Researcher: What is the target?

Modeller: It is the bacterial integron integrase IntIPac, possibly just one domain of it. The site is a largely helical surface with adjoining loops. The structures and outcomes we discuss come from a structural model, so they are plausible predictions that no measurement has checked.

Researcher: Here is the target sequence: MTAQGDDQQGNPPKPRLMDAVRNRIRTKHYSRRTEESYTHWIRRFIFFNQKRHPSEMGGPEVEAFLSSLAVERNVAASTQKQALAAILFLYSWDLPD

And this is the starting minibinder, our first baseline: GVEEVEKMIDELMKEFDAFFKFYDKVTKAADNDGSVTDDDKVQILLALIKIFVKLAEKLMEYRKMKKALRKLEALLNGENN

Computed backbone of the complex, before any changes:
Amino acid sequence: MTAQGDDQQGNPPKPRLMDAVRNRIRTKHYSRRTEESYTHWIRRFIFFNQKRHPSEMGGPEVEAFLSSLAVERNVAASTQKQALAAILFLYSWDLPD
Amino acid sequence: GVEEVEKMIDELMKEFDAFFKFYDKVTKAADNDGSVTDDDKVQILLALIKIFVKLAEKLMEYRKMKKALRKLEALLNGENN
Repeated sequence: MTAQGDDQQGNPPKPRLMDAVRNRIRTKHYSRRTEESYTHWIRRFIFFNQKRHPSEMGGPEVEAFLSSLAVERNVAASTQKQALAAILFLYSWDLPD
Repeated sequence: GVEEVEKMIDELMKEFDAFFKFYDKVTKAADNDGSVTDDDKVQILLALIKIFVKLAEKLMEYRKMKKALRKLEALLNGENN
């Protein structure tokens, strides 16, 4: 479980982006549960849109993701609220490249 | 610049909370009355999503303007005028 192995293969959302997200959440003094929820939903949103950086995505990508949640299994309002809150948080501040 | 963005974020978060409280009240009343179907609830939720997507688009437009300003500043400084 070394950092060197992770850097060579399987390129998830850039470490800088998710580190910045976690740092921002902690600066806002959000709970650990909120941190886990936001990072979970942000990863899913990025993955749904073919791992594009959020700065290259806009309203159509957000709507597609949230609509898929709402339609697929009549997802509960609380789940939609969690996903929407995470995405609004993601776009509320300047993201690193 | 930065304070303007934070004010816009605060307003967006307030509108998000207000719309969700409205959604929660409507679906709760509809369950009690039995006059609203599950499909109706999904349609209301999709309408709320559309509203919030429009609000997020305004934030993204502001970021585009900020990025353009940074590019212009870099060109002026890097051009060695």

What does the swap set F16Y, L46V and L59M do?

Modeller: Predicted binding is essentially unchanged, so the baseline stays. The starting binder has no reliable placement on the target, though this candidate finds one. Its Tyr16, in the first helix, hydrogen bonds to the target's Gln80 and rests against Lys81 and Leu84. In the second helix, Val46 meets the target's Ser67, while Met59 has no lasting partner.

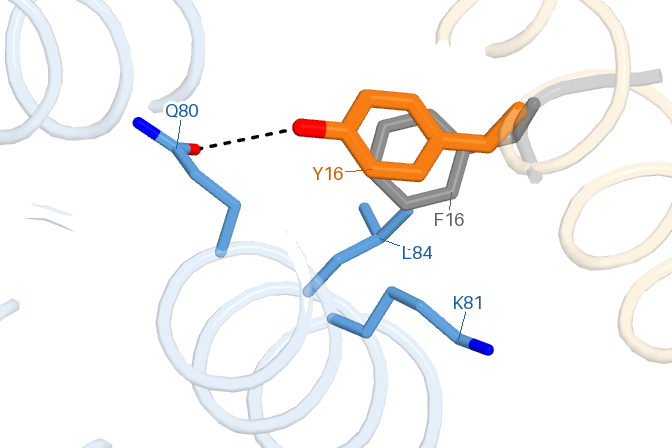
F16Y near the target's Gln80, Lys81 and Leu84, with the old binder laid onto the new pose, the old side chain gray, the new one orange and target residues blue. In every panel, a dashed line is a polar contact in that particular model; the text goes by what most predictions agree on, which may be fewer bonds.

Researcher: What about F20Q with V53Q?

Modeller: Predicted binding is weaker, and we drop both. Each helix trades a hydrophobic side chain for a polar amide, which may remove useful nonpolar surface. Neither design docks reliably, so contacts cannot confirm that.

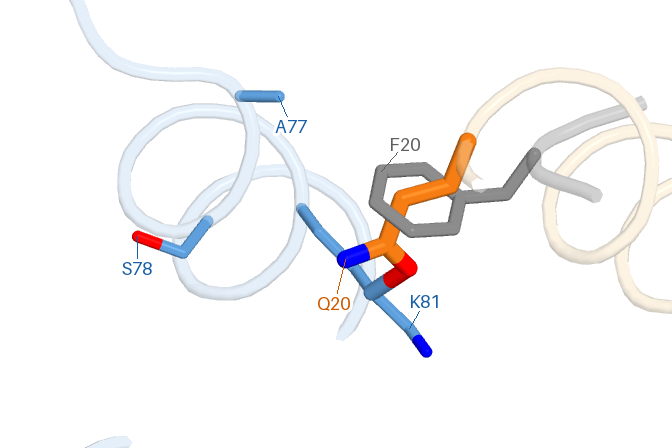
F20Q near the target's Ala77, Ser78 and Lys81.

Researcher: And V53Q paired with L12W?

Modeller: The calculation disfavors that too, leaving the baseline in place. The binder's position remains uncertain. Gln53 is common to both weaker candidates, but the bulky Trp12 in the first helix could also contribute here.

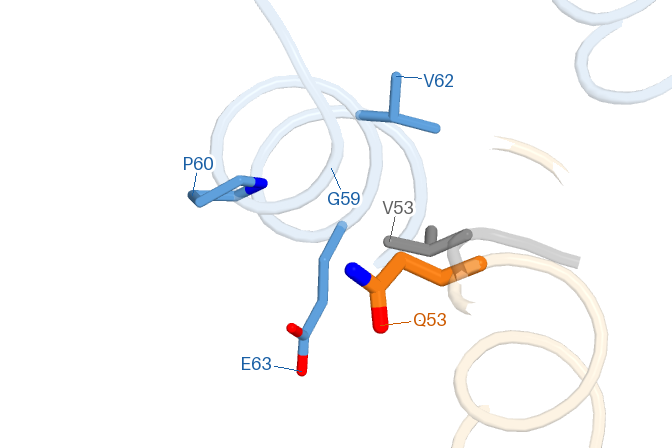
V53Q beside the target's Gly59, Pro60, Val62 and Glu63.

Researcher: How do F20K and M60L fare?

Modeller: Predicted affinity falls, and neither is kept. Lys20 puts a charge where the binder had an aromatic ring, while Leu60 is a milder change in the second helix. Without a settled complex, I cannot separate their effects.

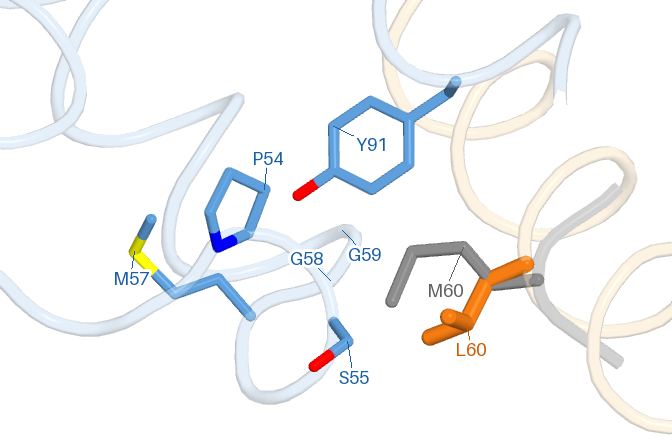
M60L near the target's Met57, Gly58, Gly59 and Tyr91.

Researcher: What happens with F16D and F52M?

Modeller: This candidate is disfavored, so we keep the start. The binder loses an aromatic ring from each helix and still has no dependable pose. Aspartate is costly to bury and a poor helix former, though that is only a possible explanation.

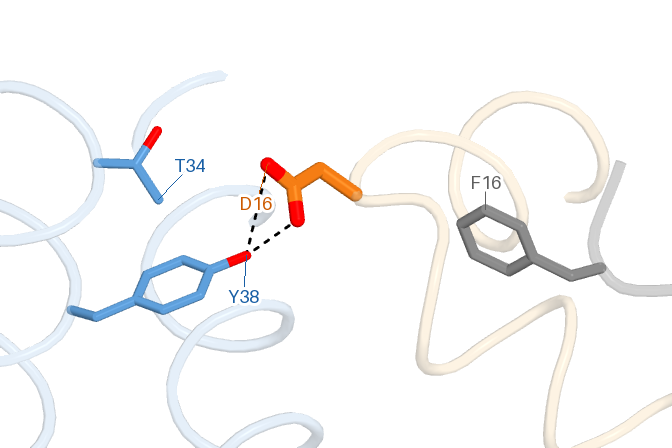
F16D with the target's Thr34 and Tyr38, the old binder laid onto the new pose.

Researcher: Take M60R and R63F, both in the second helix.

Modeller: Predicted binding weakens, and the pair is set aside. In effect, a positive charge and a hydrophobic side chain change places about a turn apart. The docking is too uncertain to say which matters.

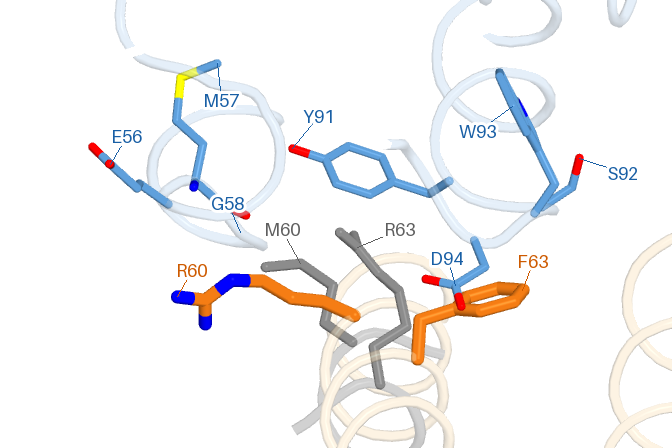
R63F and M60R near the target's Met57, Gly58, Tyr91, Ser92, Trp93 and Asp94.

Researcher: What about V2I and R70K?

Modeller: Predicted affinity holds about level, and the baseline stands. These are conservative swaps toward the binder's two ends, and they leave its placement unresolved.

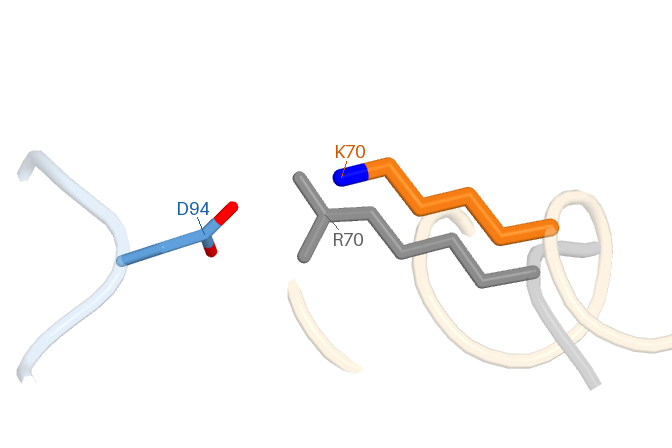
R70K near the target's Asp94, with the old binder laid onto the new pose.

Researcher: And L45F with K66E?

Modeller: The calculation disfavors them, so neither carries forward. The second helix gains a ring at one position and reverses a charge at another. There are no trustworthy contacts to explain the drop.

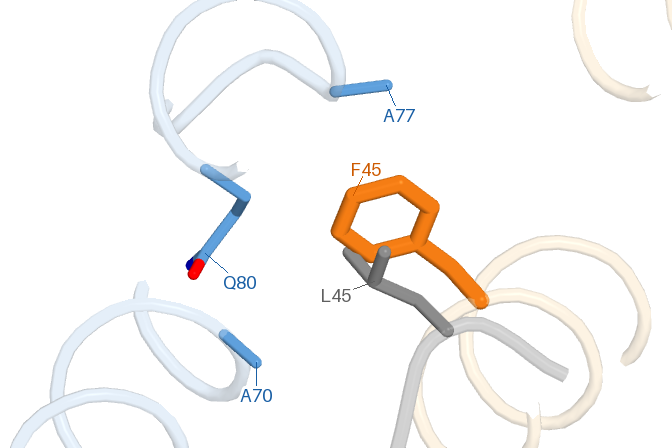
L45F beside the target's Ala70, Ala77 and Gln80.

Researcher: How about F16L, L45I and E57M?

Modeller: Predicted binding barely moves, and we stay with the start. The binder's positions 16 and 45 remain hydrophobic and 57 loses its charge, but no clear binding mode emerges.

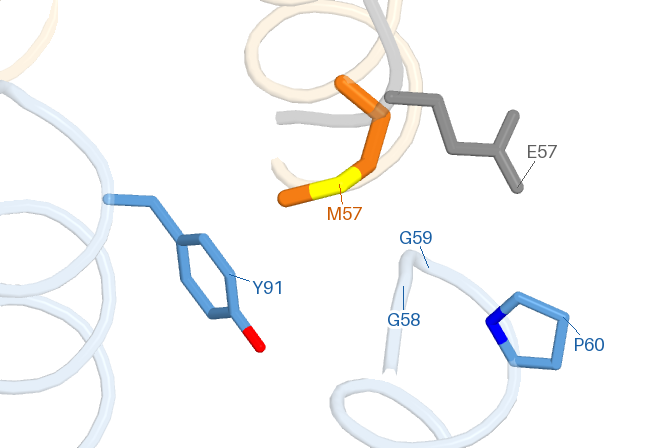
E57M near the target's Gly58, Gly59, Pro60 and Tyr91.

Researcher: What do Y23F and L59Y do?

Modeller: The calculation is indifferent, so the baseline is unchanged. The first helix loses a hydroxyl and the second gains an aromatic side chain, with the binder still not firmly placed.

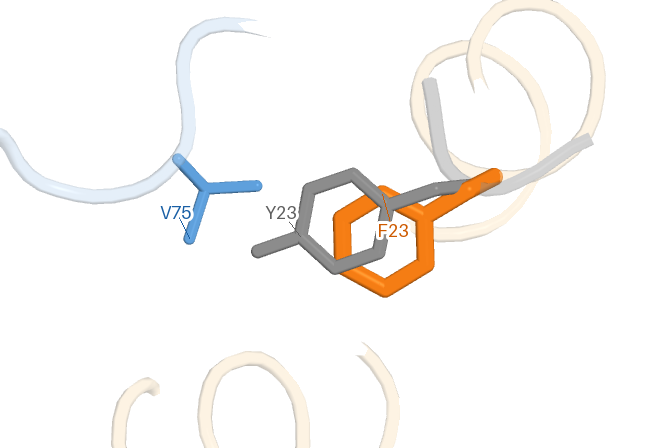
Y23F near the target's Val75, with the old binder laid onto the new pose.

Researcher: What about V42T with A56L?

Modeller: Predicted binding is far stronger, and this becomes the baseline. The binder now adopts a defined pose, with both swaps on the contacting face of its second helix. Thr42 lies against the target's Val71, and Leu56 nestles among the target's Val62, Leu88 and Tyr91. Leucine can plausibly fill a hydrophobic patch that alanine is too short to reach, although the swaps arrive together and neither can claim the gain alone.

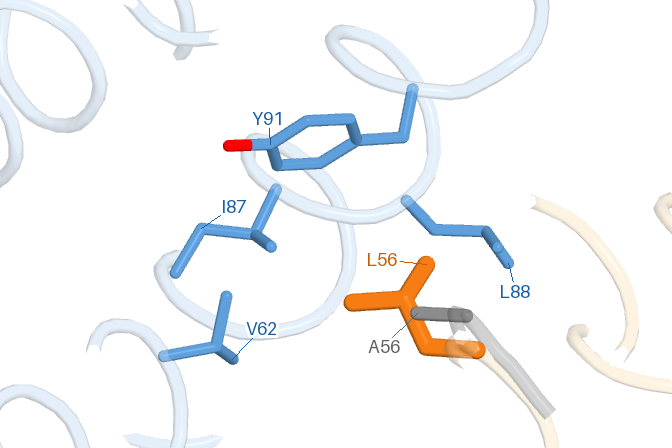
A56L among the target's Val62, Ile87, Leu88 and Tyr91.

Researcher: On that baseline, what do F22L, E61A and R63F do?

Modeller: Predicted affinity rises, and all three carry forward. The binder's positions 22 and 61 make no persistent target contact before or after. Its Arg63 had a hydrogen bond to the backbone of the target's Ser92, a salt bridge to Asp94, and contact with Trp93. Phe63 gives up the polar bonds and lies along those same loop residues. The binder's Phe16 also gains the target's Leu84, and its Leu59 gains Tyr91 and Ser92.

A ring beside the target's tryptophan may be worth more than an exposed salt bridge, but R63F is not isolated. It also appeared in a disfavored candidate, with M60R on the starting binder, so context seems to matter.

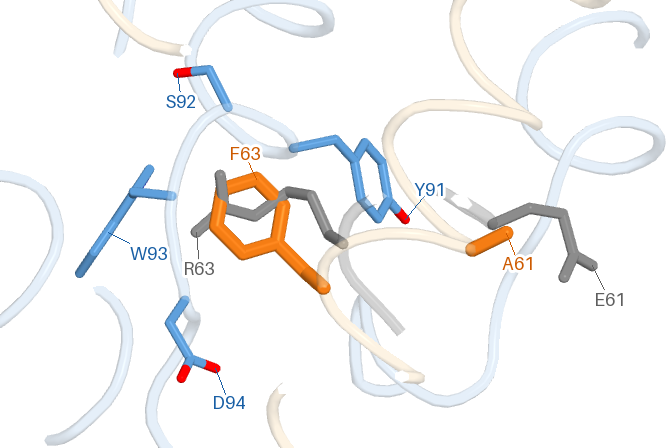
R63F and E61A, with the target's Tyr91, Ser92, Trp93 and Asp94.

Researcher: How do F20V and D38Y compare?

Modeller: Predicted binding is weaker, and we keep neither. The binder's Phe20 spans the target's Ala77, Gln80, Lys81 and Leu84, whereas Val20 reaches only Lys81. Tyr38 just grazes the target's Asn74, where Asp38 had no regular partner. Elsewhere the binder's Leu12 and Leu45 gain contacts, but its Phe52 loses the target's Val62 and Ile87, and its Glu6 loses a salt bridge to Arg24. Glutamine, lysine and valine at position 20 all occur in weaker candidates, which suggests a need for the large ring, though each comes with another swap.

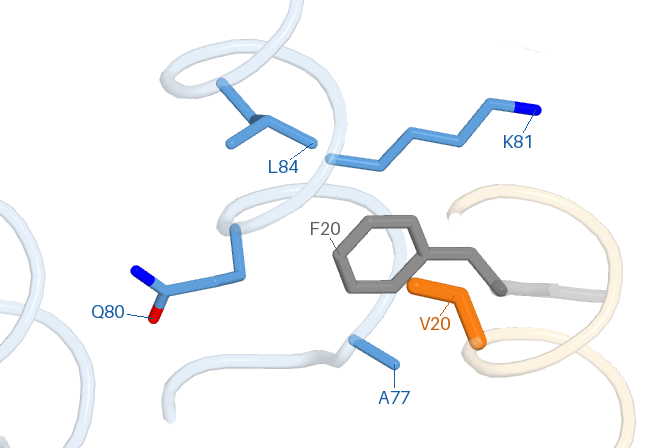
F20V beside the target's Ala77, Gln80, Lys81 and Leu84.

Researcher: What about L45F with K67R?

Modeller: The calculation favors this pair, making it the new baseline. The binder's Leu45 touched the target's Ala70, while Phe45 reaches Ala77 and Gln80. Arg67 keeps the salt bridge to the target's Asp94, but loses Lys67's bridge to Asp97 and its hydrogen bond to the Leu95 backbone.

The binder's first helix shifts its contacts too. Phe16 meets the target's Leu88, Phe19 meets Leu84, and Tyr23 hydrogen bonds to the Ala77 backbone, while Ile9 leaves Leu88 and Ser92 and Glu6 parts from Arg24. Better seating of that helix may explain the gain. L45F was disfavored alongside K66E on the start, so its value probably depends on its surroundings.

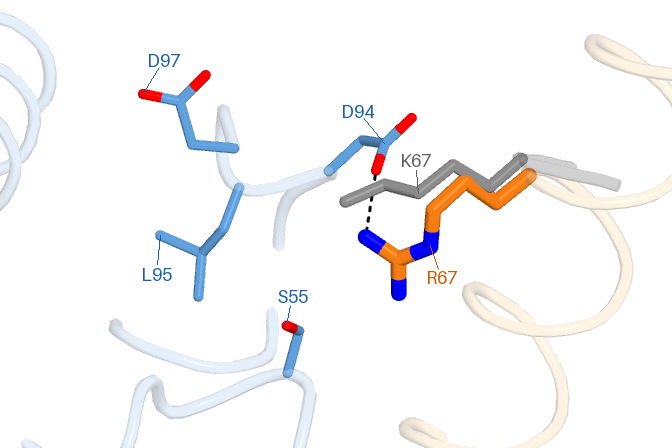
K67R near the target's Ser55, Asp94, Leu95 and Asp97.

Researcher: And V53I with L59F?

Modeller: Predicted affinity falls sharply, and both are discarded. The binder's Ile53 keeps valine's contacts with the target's Gly59 and Glu63 and adds Val62. Phe59 touches the target's Tyr91 and Ser92, as leucine did. However, the binder's Ile49 loses the target's Glu63, and its Phe63 loses Tyr91. The extra bulk may disturb a close fit, but these modest contact changes do not fully explain so large a drop.

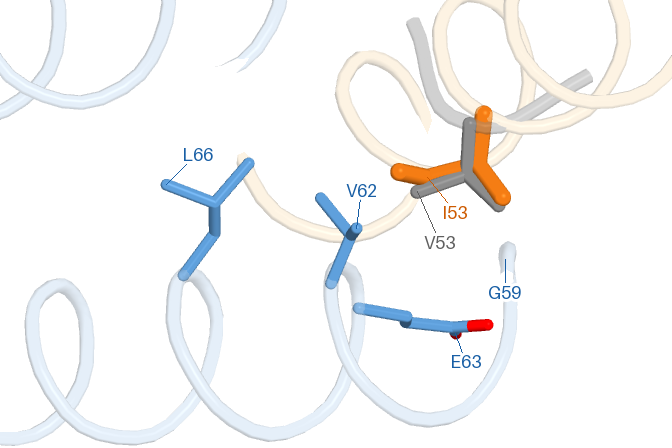
V53I beside the target's Gly59, Val62, Glu63 and Leu66.

Researcher: What do T42V, F45L and F63K do?

Modeller: They are strongly disfavored, so the baseline holds. The binder's Val42 touches the target's Val71 just as threonine does. Leu45 returns to the target's Ala70, and the first helix loses the contacts its Phe16, Phe19 and Tyr23 gained with Phe45, hinting that this ring helps position it. Lys63 hydrogen bonds to the backbone of the target's Tyr91 and Trp93, but covers less of that stretch than phenylalanine. The binder's Ile9 regains its old partners and Glu6 pairs with the target's Lys28, evidently without compensating. Losing both rings is a plausible cause.

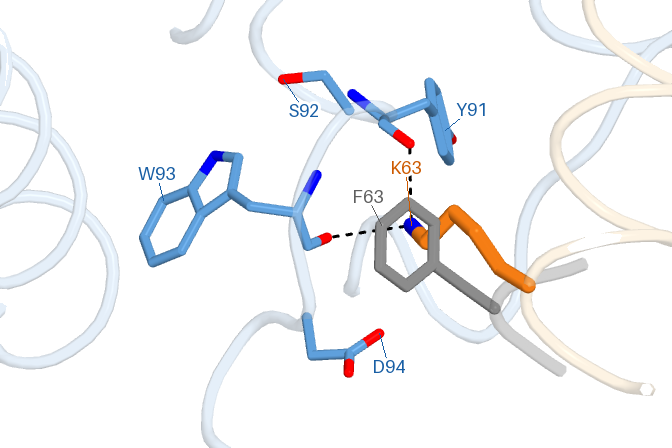
F63K near the target's Tyr91, Ser92, Trp93 and Asp94.

Researcher: How about D10E and T27N, in the first helix?

Modeller: Predicted binding stays much the same, and they are not adopted. The binder's position 10 has no stable target contact with either acid, and Asn27 meets the target's Ala77 as threonine does. The binder's Phe20 adds the target's Ala85, while Phe45 moves from Ala77 to Ala70. Both swapped positions seem to tolerate similar polar side chains.

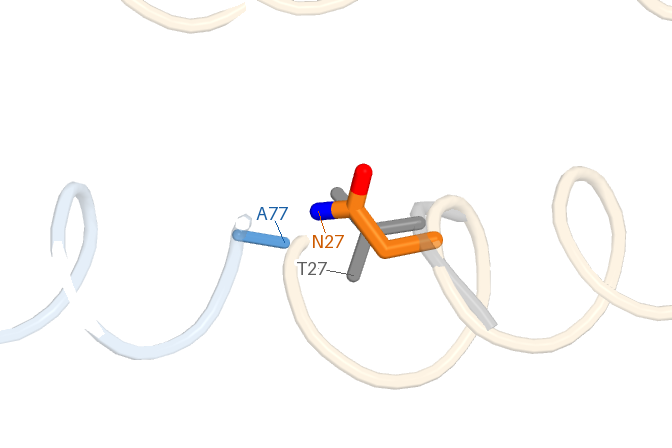
T27N beside the target's Ala77.

Researcher: What happens with K50P, L56R and E57D?

Modeller: Predicted binding is much weaker, and none is retained. Pro50 removes the binder's salt bridge to the target's Glu63 and probably strains the second helix. Arg56 still touches the target's Val62 and Tyr91, and reaches Gly58 and the Met57 backbone, but it loses Leu88 and brings a charge to a hydrophobic patch. Asp57 hydrogen bonds to the backbone of the target's Gly59, which Glu57 simply rested against. Among other shifts, the binder's Met60 loses the target's Gly58 and its Phe45 loses Ala77, while Phe20, Asp24 and Thr42 gain contacts. Either the proline or the arginine could account for much of the loss.

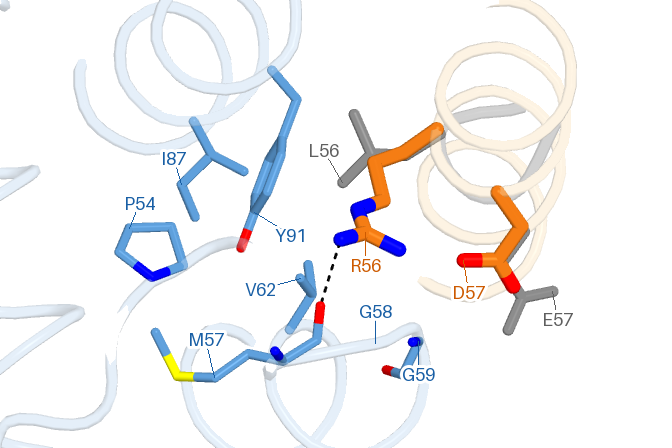
L56R and E57D near the target's Met57, Gly58, Gly59, Val62, Ile87 and Tyr91.

Researcher: Which design comes out best overall?

Modeller: The one carrying F22L, V42T, L45F, A56L, E61A, R63F and K67R. Its predicted binding is far stronger than the start's, and its interface is modelled with confidence.

Its sequence is: GVEEVEKMIDELMKEFDAFFKLYDKVTKAADNDGSVTDDDKTQIFLALIKIFVKLLEKLMAYFKMKRALRKLEALLNGENN

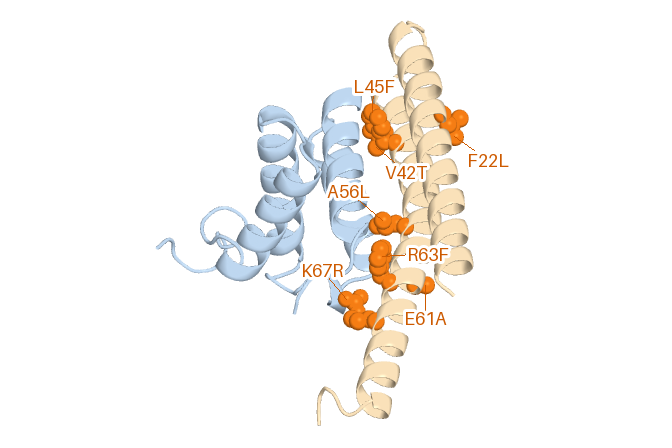
The final complex, with the target pale blue, the binder pale orange and side chains that differ from the start as orange spheres.

Researcher: So what does this target want from a binder?

Modeller: The predictions favor two helices presenting a broad hydrophobic face. At its center, the binder's Leu56 and Phe52 together cover the target's Val62, Leu66, Ile87, Leu88 and Tyr91. From the first helix, the aromatic Phe16, Phe19, Phe20 and Tyr23 cover the target's Ala77, Lys81, Leu84 and Leu88. Rings are also favored at the binder's position 45, by the target's Ala77 and Gln80, and at 63, along Tyr91 to Asp94. The small Thr42 sits against the target's Val71.

Complementary charges line the rim: the binder's Asp24 pairs with the target's Lys81, Lys50 with Glu63, and Arg67 and Arg70 with Asp94.

The calculation disfavors candidates that shrink or add polarity to the binder's position 20, enlarge Val53 and Leu59 together, put a charge at 56, or place proline within the second helix. Those lessons come from combined swaps, but they point the same way: keep the center nonpolar and closely fitted, with charges at its edge.